# Editing a nanobody against a carboxypeptidase regulatory-like domain

Target sequence: MTGNKTITIAVLLVTLSSCISRLEQHALYGTVVNMQKHPIANCTIGETTTDSSGYFYLPEKRYNQFLLSELFIMEAPPIAYNIPVKKEGYKTTYISFINPRGGGTKKGASRNLDTIYLKKKINYRTNE

Starting nanobody: QVQLQESGGGLVQAGGSLRLSCAASGSISDFLFIDWDRQAPGKQRELVATIYLDGSTNYADSVKGRFTISRDNAKNTVYLQMNSLKPEDTAVYYCNAKRPKGGHTLESYWGQGTQVTVSS

Co-folded model of the target and the binder:
Amino acid sequence: MTGNKTITIAVLLVTLSSCISRLEQHALYGTVVNMQKHPIANCTIGETTTDSSGYFYLPEKRYNQFLLSELFIMEAPPIAYNIPVKKEGYKTTYISFINPRGGGTKKGASRNLDTIYLKKKINYRTNE
Amino acid sequence: QVQLQESGGGLVQAGGSLRLSCAASGSISDFLFIDWDRQAPGKQRELVATIYLDGSTNYADSVKGRFTISRDNAKNTVYLQMNSLKPEDTAVYYCNAKRPKGGHTLESYWGQGTQVTVSS
């Protein structure tokens, strides 16, 4: 009797603690260049920087959601991100994404951003 | 640890063609960027072509329309098809491949280079 109640409680606790993993942010990769198509090293993109060839990589971000919370939610939460691409002397540009229907549960989501162009800031000292 | 070995270089007449190969000692399926670079004597190394993980490509303006980069994941090999070769294409050609290394950094691998000489 005690063993059956312990097994039943353990199965219930595992079921209540079950999670699914959902996409928060794609893995992002690409190249950052100036308007002359020359690579820009050490450009900041979220937690990463571009290398000497202007390449960058941000890993996929995911979050865990309890399985029982899915029973009360008819649709996945929206996914959105707006990541600044920063380099001193350049205008900041952004990597943006929005999907109102959510990010799904499949792992390995990535976006090839190809080439991101940064424009130099205008030098107001020379123009008065 | 992946090692890259270039081959297919040599002497060719202007207007001719060569196909360079970059053979990897392991899988290339997780490489985000695979490049061909070249360096002529007394000049800085320049990027020639890039192929991304998803198969998309980019080329330097000096080779666009003449060179084609491709990858064969089953053979763990990347190719550079060079057509309409010019004396200005004479250089040592290097392959370079980059993949994620823990967190947010890229790990880079270089080949030893292969000489391409285009005679007029």

The target is a Flavobacteriaceae protein containing a carboxypeptidase regulatory-like domain. The site lies mostly on strands, with aromatic residues Y29, Y55 and Y57 accompanied by polar ones such as T48, D51, N112 and D114. Nothing here was tested at the bench: all structures and effects on binding are computed.

Each design is compared with the parent sequence, the best one so far. Edits are always to the nanobody, and numbering runs sequentially along each chain rather than following an antibody scheme.

## L53F

L53, in CDR2, rests against target Y29. Phenylalanine here is predicted to destabilize the complex. No reliable pose emerges, so it is only a guess that the ring is too bulky.

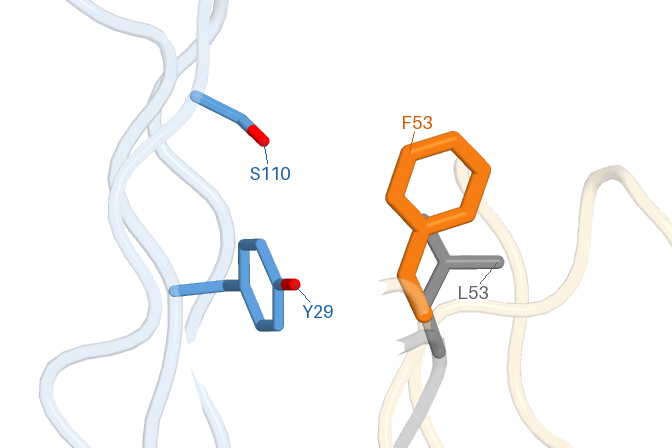
L53F near target Y29 and S110, with the old side chain gray, the new one orange and target residues blue. In every panel, a dashed line is a polar contact in that particular model; some don't hold up in repeat predictions, and the text doesn't count them.

## Y52Q+T105S

CDR2's Y52 lies against target N112 and D114, while T105 in CDR3 has no lasting contact. The modelled interface deteriorates. The pose is uncertain, and this design alone cannot separate the edits.

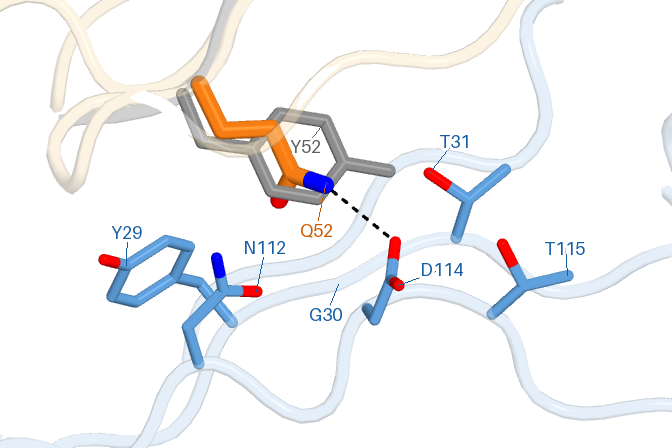
Y52Q with target Y29, T31, N112 and D114.

## Y52L

Leucine replaces the ring that meets target N112 and D114. The edit is predicted to destabilize the complex. Its contacts are unresolved, but a purely nonpolar side chain may suit these polar neighbors poorly.

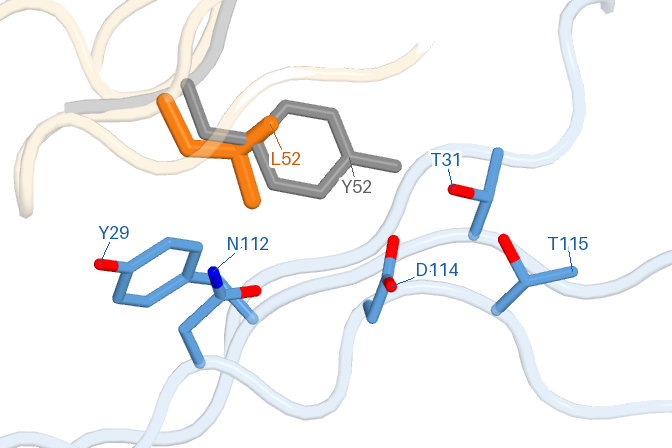
Y52L beside target T31, N112 and D114.

## F33V

F33, in CDR1, covers target Y29, G30 and Y55. With valine, the modelled interface deteriorates. There is no dependable pose, though valine is plausibly too short to span the surface over G30, which has no side chain.

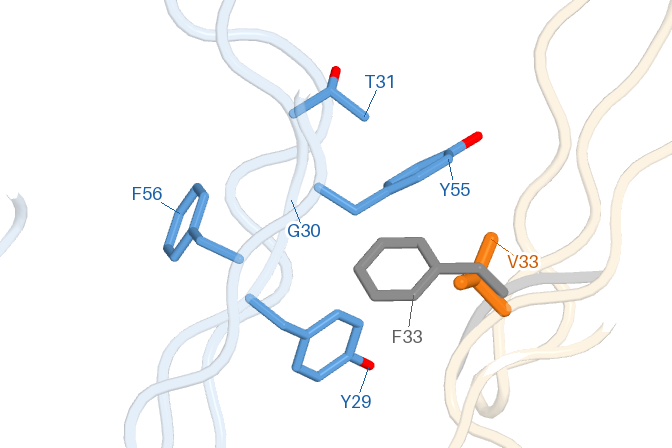
F33V with target Y29, G30 and Y55.

## F33N+S56Y

Asparagine replaces the ring over target Y29, G30 and Y55, and tyrosine replaces CDR2's S56, which hydrogen-bonds to target N112. The pair is predicted to destabilize the complex severely, leaving the pose uncertain. Lost aromatic packing, a disrupted hydrogen bond or both could be responsible.

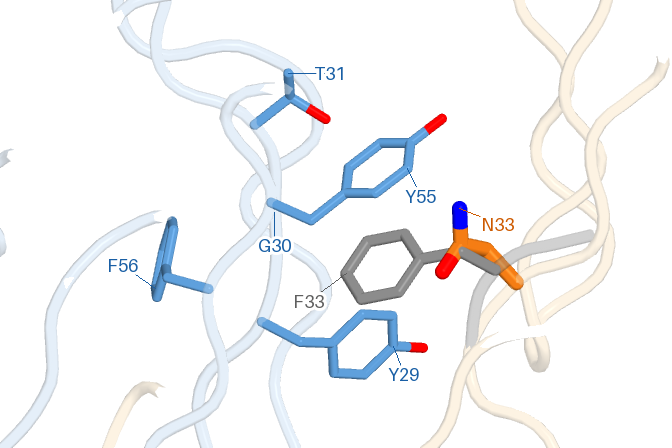
F33N, laid onto the parent's pose, near target Y29, G30 and Y55.

## Y52Q

Glutamine now takes the place beside target N112 and D114 with no accompanying edit. The modelled interface deteriorates, without a trustworthy pose. T105S is therefore not needed for a loss, and polarity alone seems unable to replace the ring.

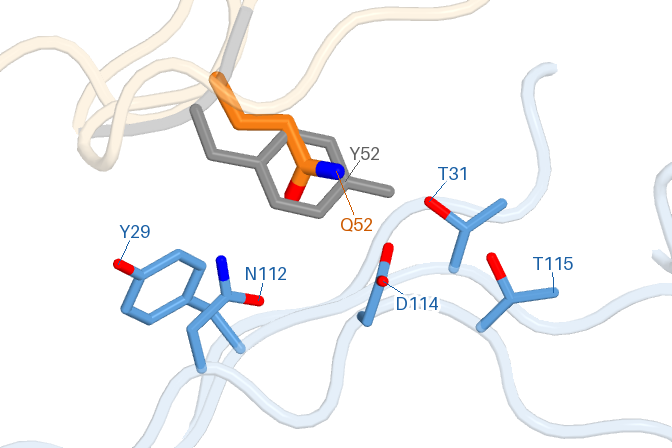
Y52Q alongside target T31, N112 and D114.

## L106F

In CDR3, L106 sits against target Y55, F56 and Y57. Phenylalanine is predicted to destabilize the complex. The binding geometry is unclear, but a rigid ring may not fit where branched leucine does.

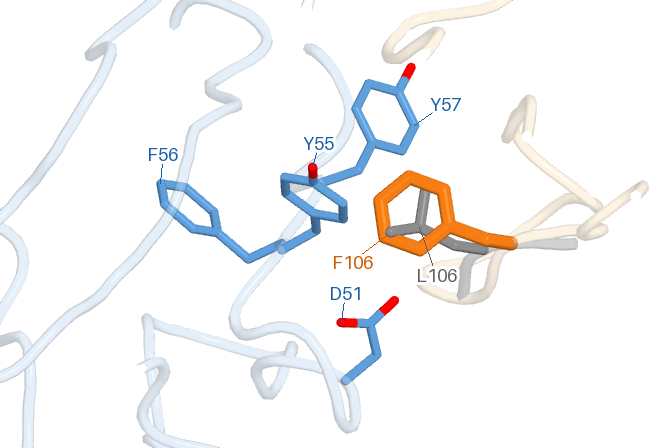
L106F with target Y55, F56 and Y57.

## T50A+D54F

Both CDR2 residues make hydrogen bonds: T50 to target Y55, and D54 to target N112, which it also presses against. The modelled interface deteriorates sharply, and no pose is convincing. Neither new side chain can make those bonds, though the damage cannot be assigned to either edit.

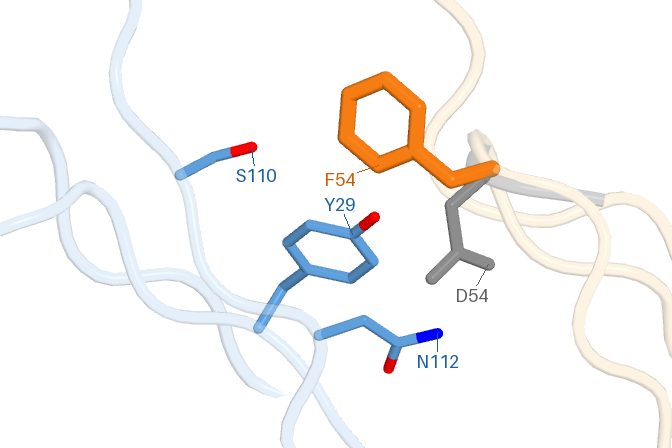
D54F, laid onto the parent's pose, near target Y29, S110 and N112.

## Y52H

Histidine puts a smaller ring where tyrosine touches target N112 and D114. Predicted stability is essentially unchanged, and the parent sequence stays. H52 keeps both contacts and hydrogen-bonds to N112. Set against leucine and glutamine, this suggests that the position favors a flat ring with a polar group.

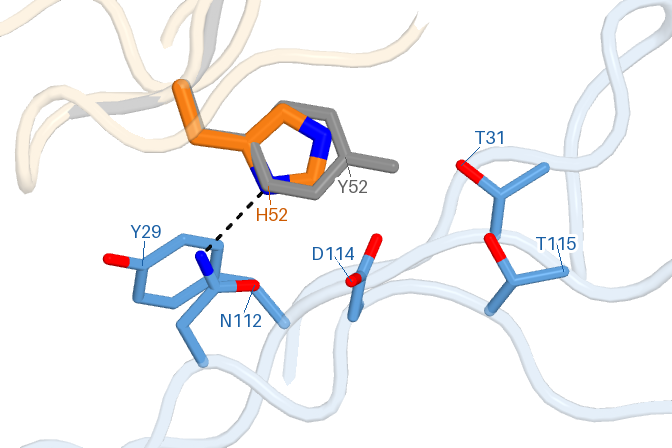
Y52H next to target N112 and D114.

## L106Y

Tyrosine replaces the leucine lying on target Y55, F56 and Y57. This is predicted to destabilize the complex greatly. The pose is unresolved, but a tight space would explain both ring substitutions, with the hydroxyl perhaps adding to the mismatch.

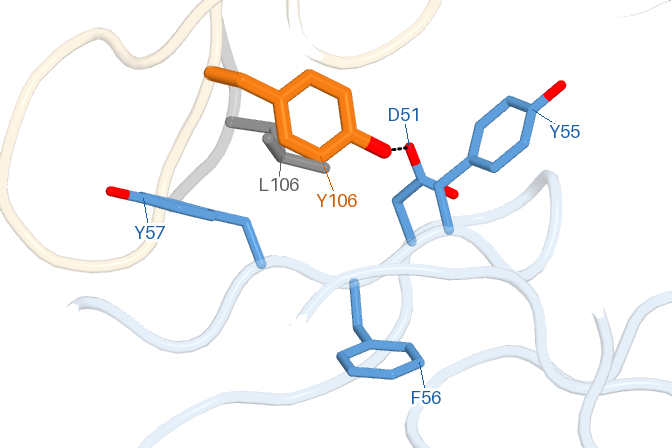
L106Y against target Y55, F56 and Y57.

## H104S

H104, in CDR3, touches target E47, T48 and P59, and its backbone hydrogen-bonds to T48. With serine the modelled interface improves, and this design becomes the parent sequence. S104 touches and hydrogen-bonds to T48 alone. A small polar residue may let the loop settle more easily, even with less contact.

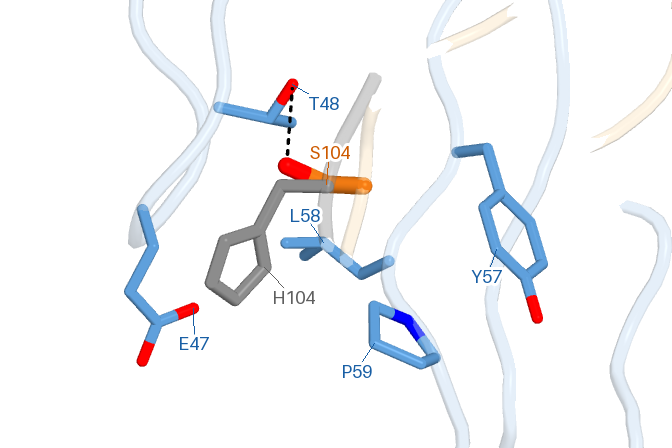
H104S with target E47, T48 and P59.

## F33M

Methionine is a flexible, nonpolar alternative to the ring spanning target Y29, G30 and Y55. The modelled interface deteriorates badly. No firm pose is available, but hydrophobicity evidently falls short here, and the ring's flat shape probably matters.

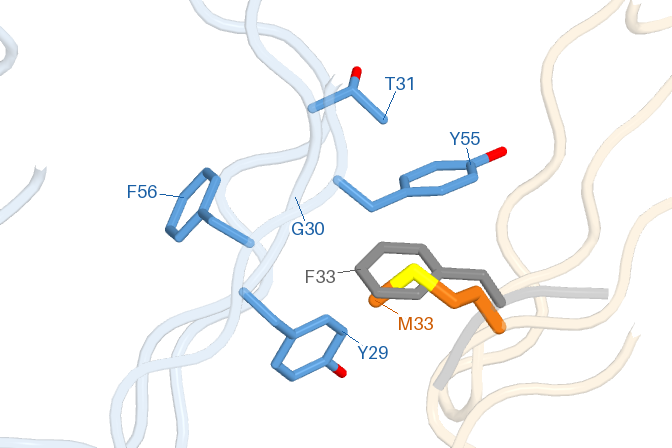
F33M over target Y29, G30 and Y55.

## S104F+L106H

S104 contacts target T48, and L106 contacts target Y55, F56 and Y57. Putting rings at both positions is predicted to destabilize the complex heavily. The pose is uncertain and the edits are inseparable, although crowding would fit the earlier results at both positions.

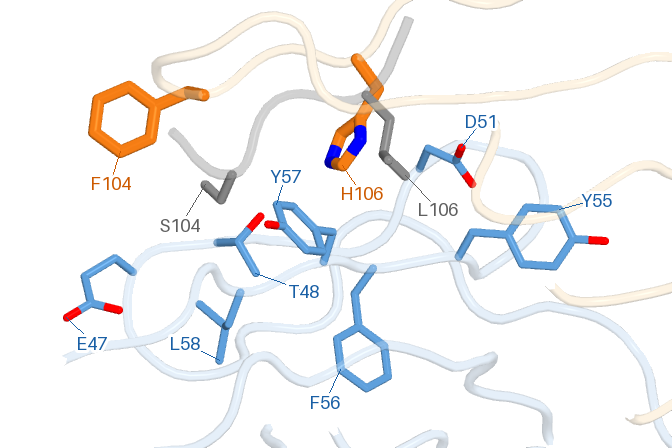
S104F+L106H, laid onto the parent's pose, near target T48, Y55, F56 and Y57.

## K98R

CDR3's K98 forms a salt bridge with target D51 and leans on Y55. Arginine is predicted to stabilize the complex and joins H104S in the parent sequence. R98 preserves both contacts and adds a hydrogen bond to target S53. Its broad guanidinium group probably helps by reaching the acid and the hydroxyl together.

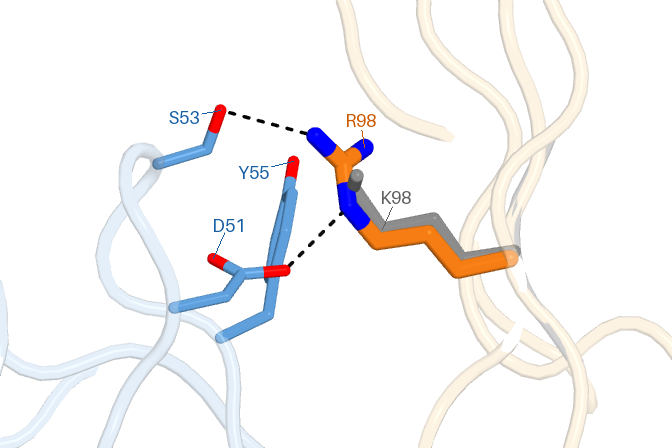
K98R with target D51, S53 and Y55.

## D35P+T50L

D35 in CDR1 and T50 in CDR2 both hydrogen-bond to target Y55, and D35 also packs against it. The modelled interface improves, so both edits enter the parent sequence.

P35 and L50 give up those bonds and make nonpolar contact with Y55. Meanwhile, nanobody Y52 gains hydrogen bonds to target T31 and the backbone of D114. Removing a charge from beside Y55 and packing it more snugly may outweigh the lost bonds, but neither edit is tested alone.

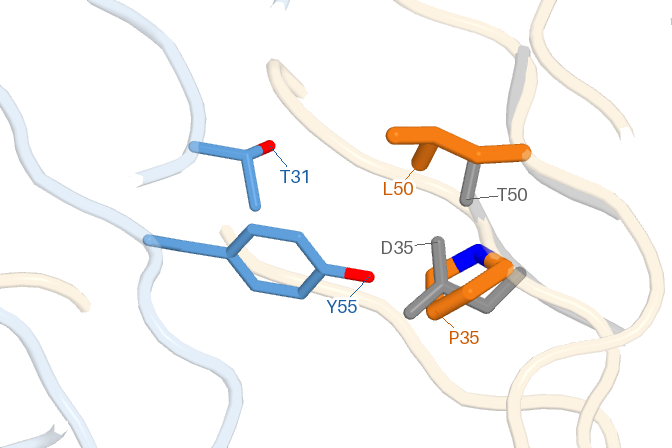
D35P+T50L beside target T31 and Y55.

## Y52L in the current parent

Y52 now touches target Y29, N112 and D114, and hydrogen-bonds to T31 and D114, including the latter's backbone. Leucine is predicted to destabilize the complex.

L52 retains only Y29. Nanobody L53 gains contact with Y29, while N58 loses a hydrogen bond to target T115. Leucine has neither tyrosine's reach nor its hydroxyl, which likely explains the loss.

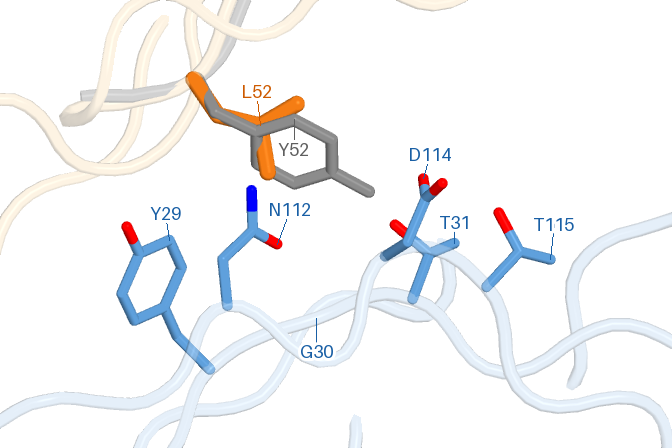
Y52L with target Y29, T31, N112 and D114.

## L50F

L50 packs against target Y55. With phenylalanine, the modelled interface deteriorates markedly. F50 still touches Y55, but nanobody N58 loses its hydrogen bond to target T115. The larger ring may nudge CDR2 out of place, though the contacts hardly account for so large a drop.

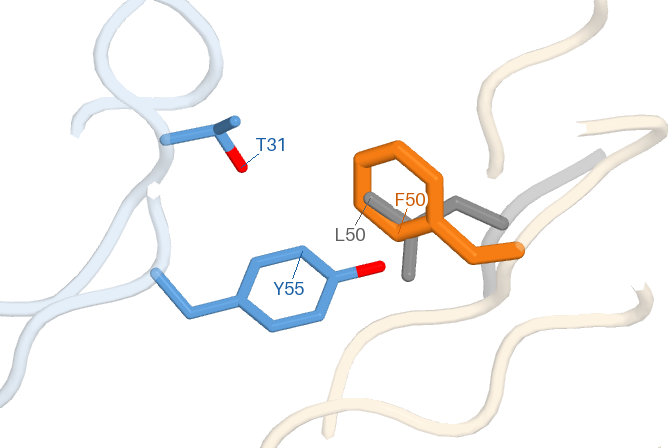
L50F near target T31 and Y55.

## F33S

Serine replaces the ring across target Y29, G30 and Y55. The predicted result is a strongly destabilized complex, and S33 reaches only Y55.

Elsewhere, nanobody Y52 loses its hydrogen bond to target T31, and S104 trades packing on target T48 for a backbone hydrogen bond. The ring seems to fill this patch and help position its neighbors, consistent with the losses from the other replacements.

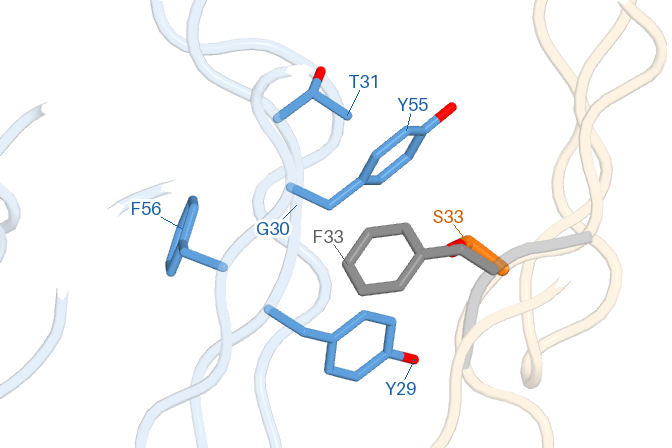
F33S with target Y29, G30, T31 and Y55.

## The final design

The best design carries D35P+T50L+K98R+H104S. It has a confidently modelled interface and is predicted to form a far more stable complex than the starting nanobody.

Final sequence: QVQLQESGGGLVQAGGSLRLSCAASGSISDFLFIPWDRQAPGKQRELVALIYLDGSTNYADSVKGRFTISRDNAKNTVYLQMNSLKPEDTAVYYCNARRPKGGSTLESYWGQGTQVTVSS

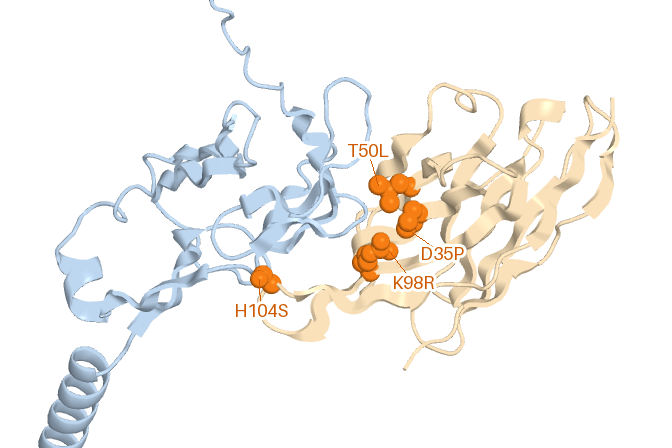
The final complex, with the target pale blue, the nanobody pale orange and the side chains that differ from the start as orange spheres.

## What this target wants

The predictions favor close, shape-matched packing on the target's tyrosines. Nanobody F33, P35, L50, R98 and L106 surround target Y55, while L32 and P100 help cover Y57. Position 33 does best with phenylalanine, and smaller or more flexible substitutes fare worse. Positions 50 and 106 prefer leucine to the aromatic rings tried, and P35 is supported only in combination with L50.

Around that core, the predictions favor specific polar partners: arginine at 98 for target D51 and S53, a small serine at 104 beside target T48, and a polar ring at 52. Tyrosine fills that last role in the final design, and histidine matched it in the starting sequence. Nanobody D54, S56 and N58 hydrogen-bond along target N112, D114 and T115, and framework D61 forms a salt bridge with target K37, though none of these is tested alone.

The modelled results argue against removing the rings at 33 and 52, or adding rings at 50, 53 and 106. An aromatic target surface does not call for aromatic partners everywhere.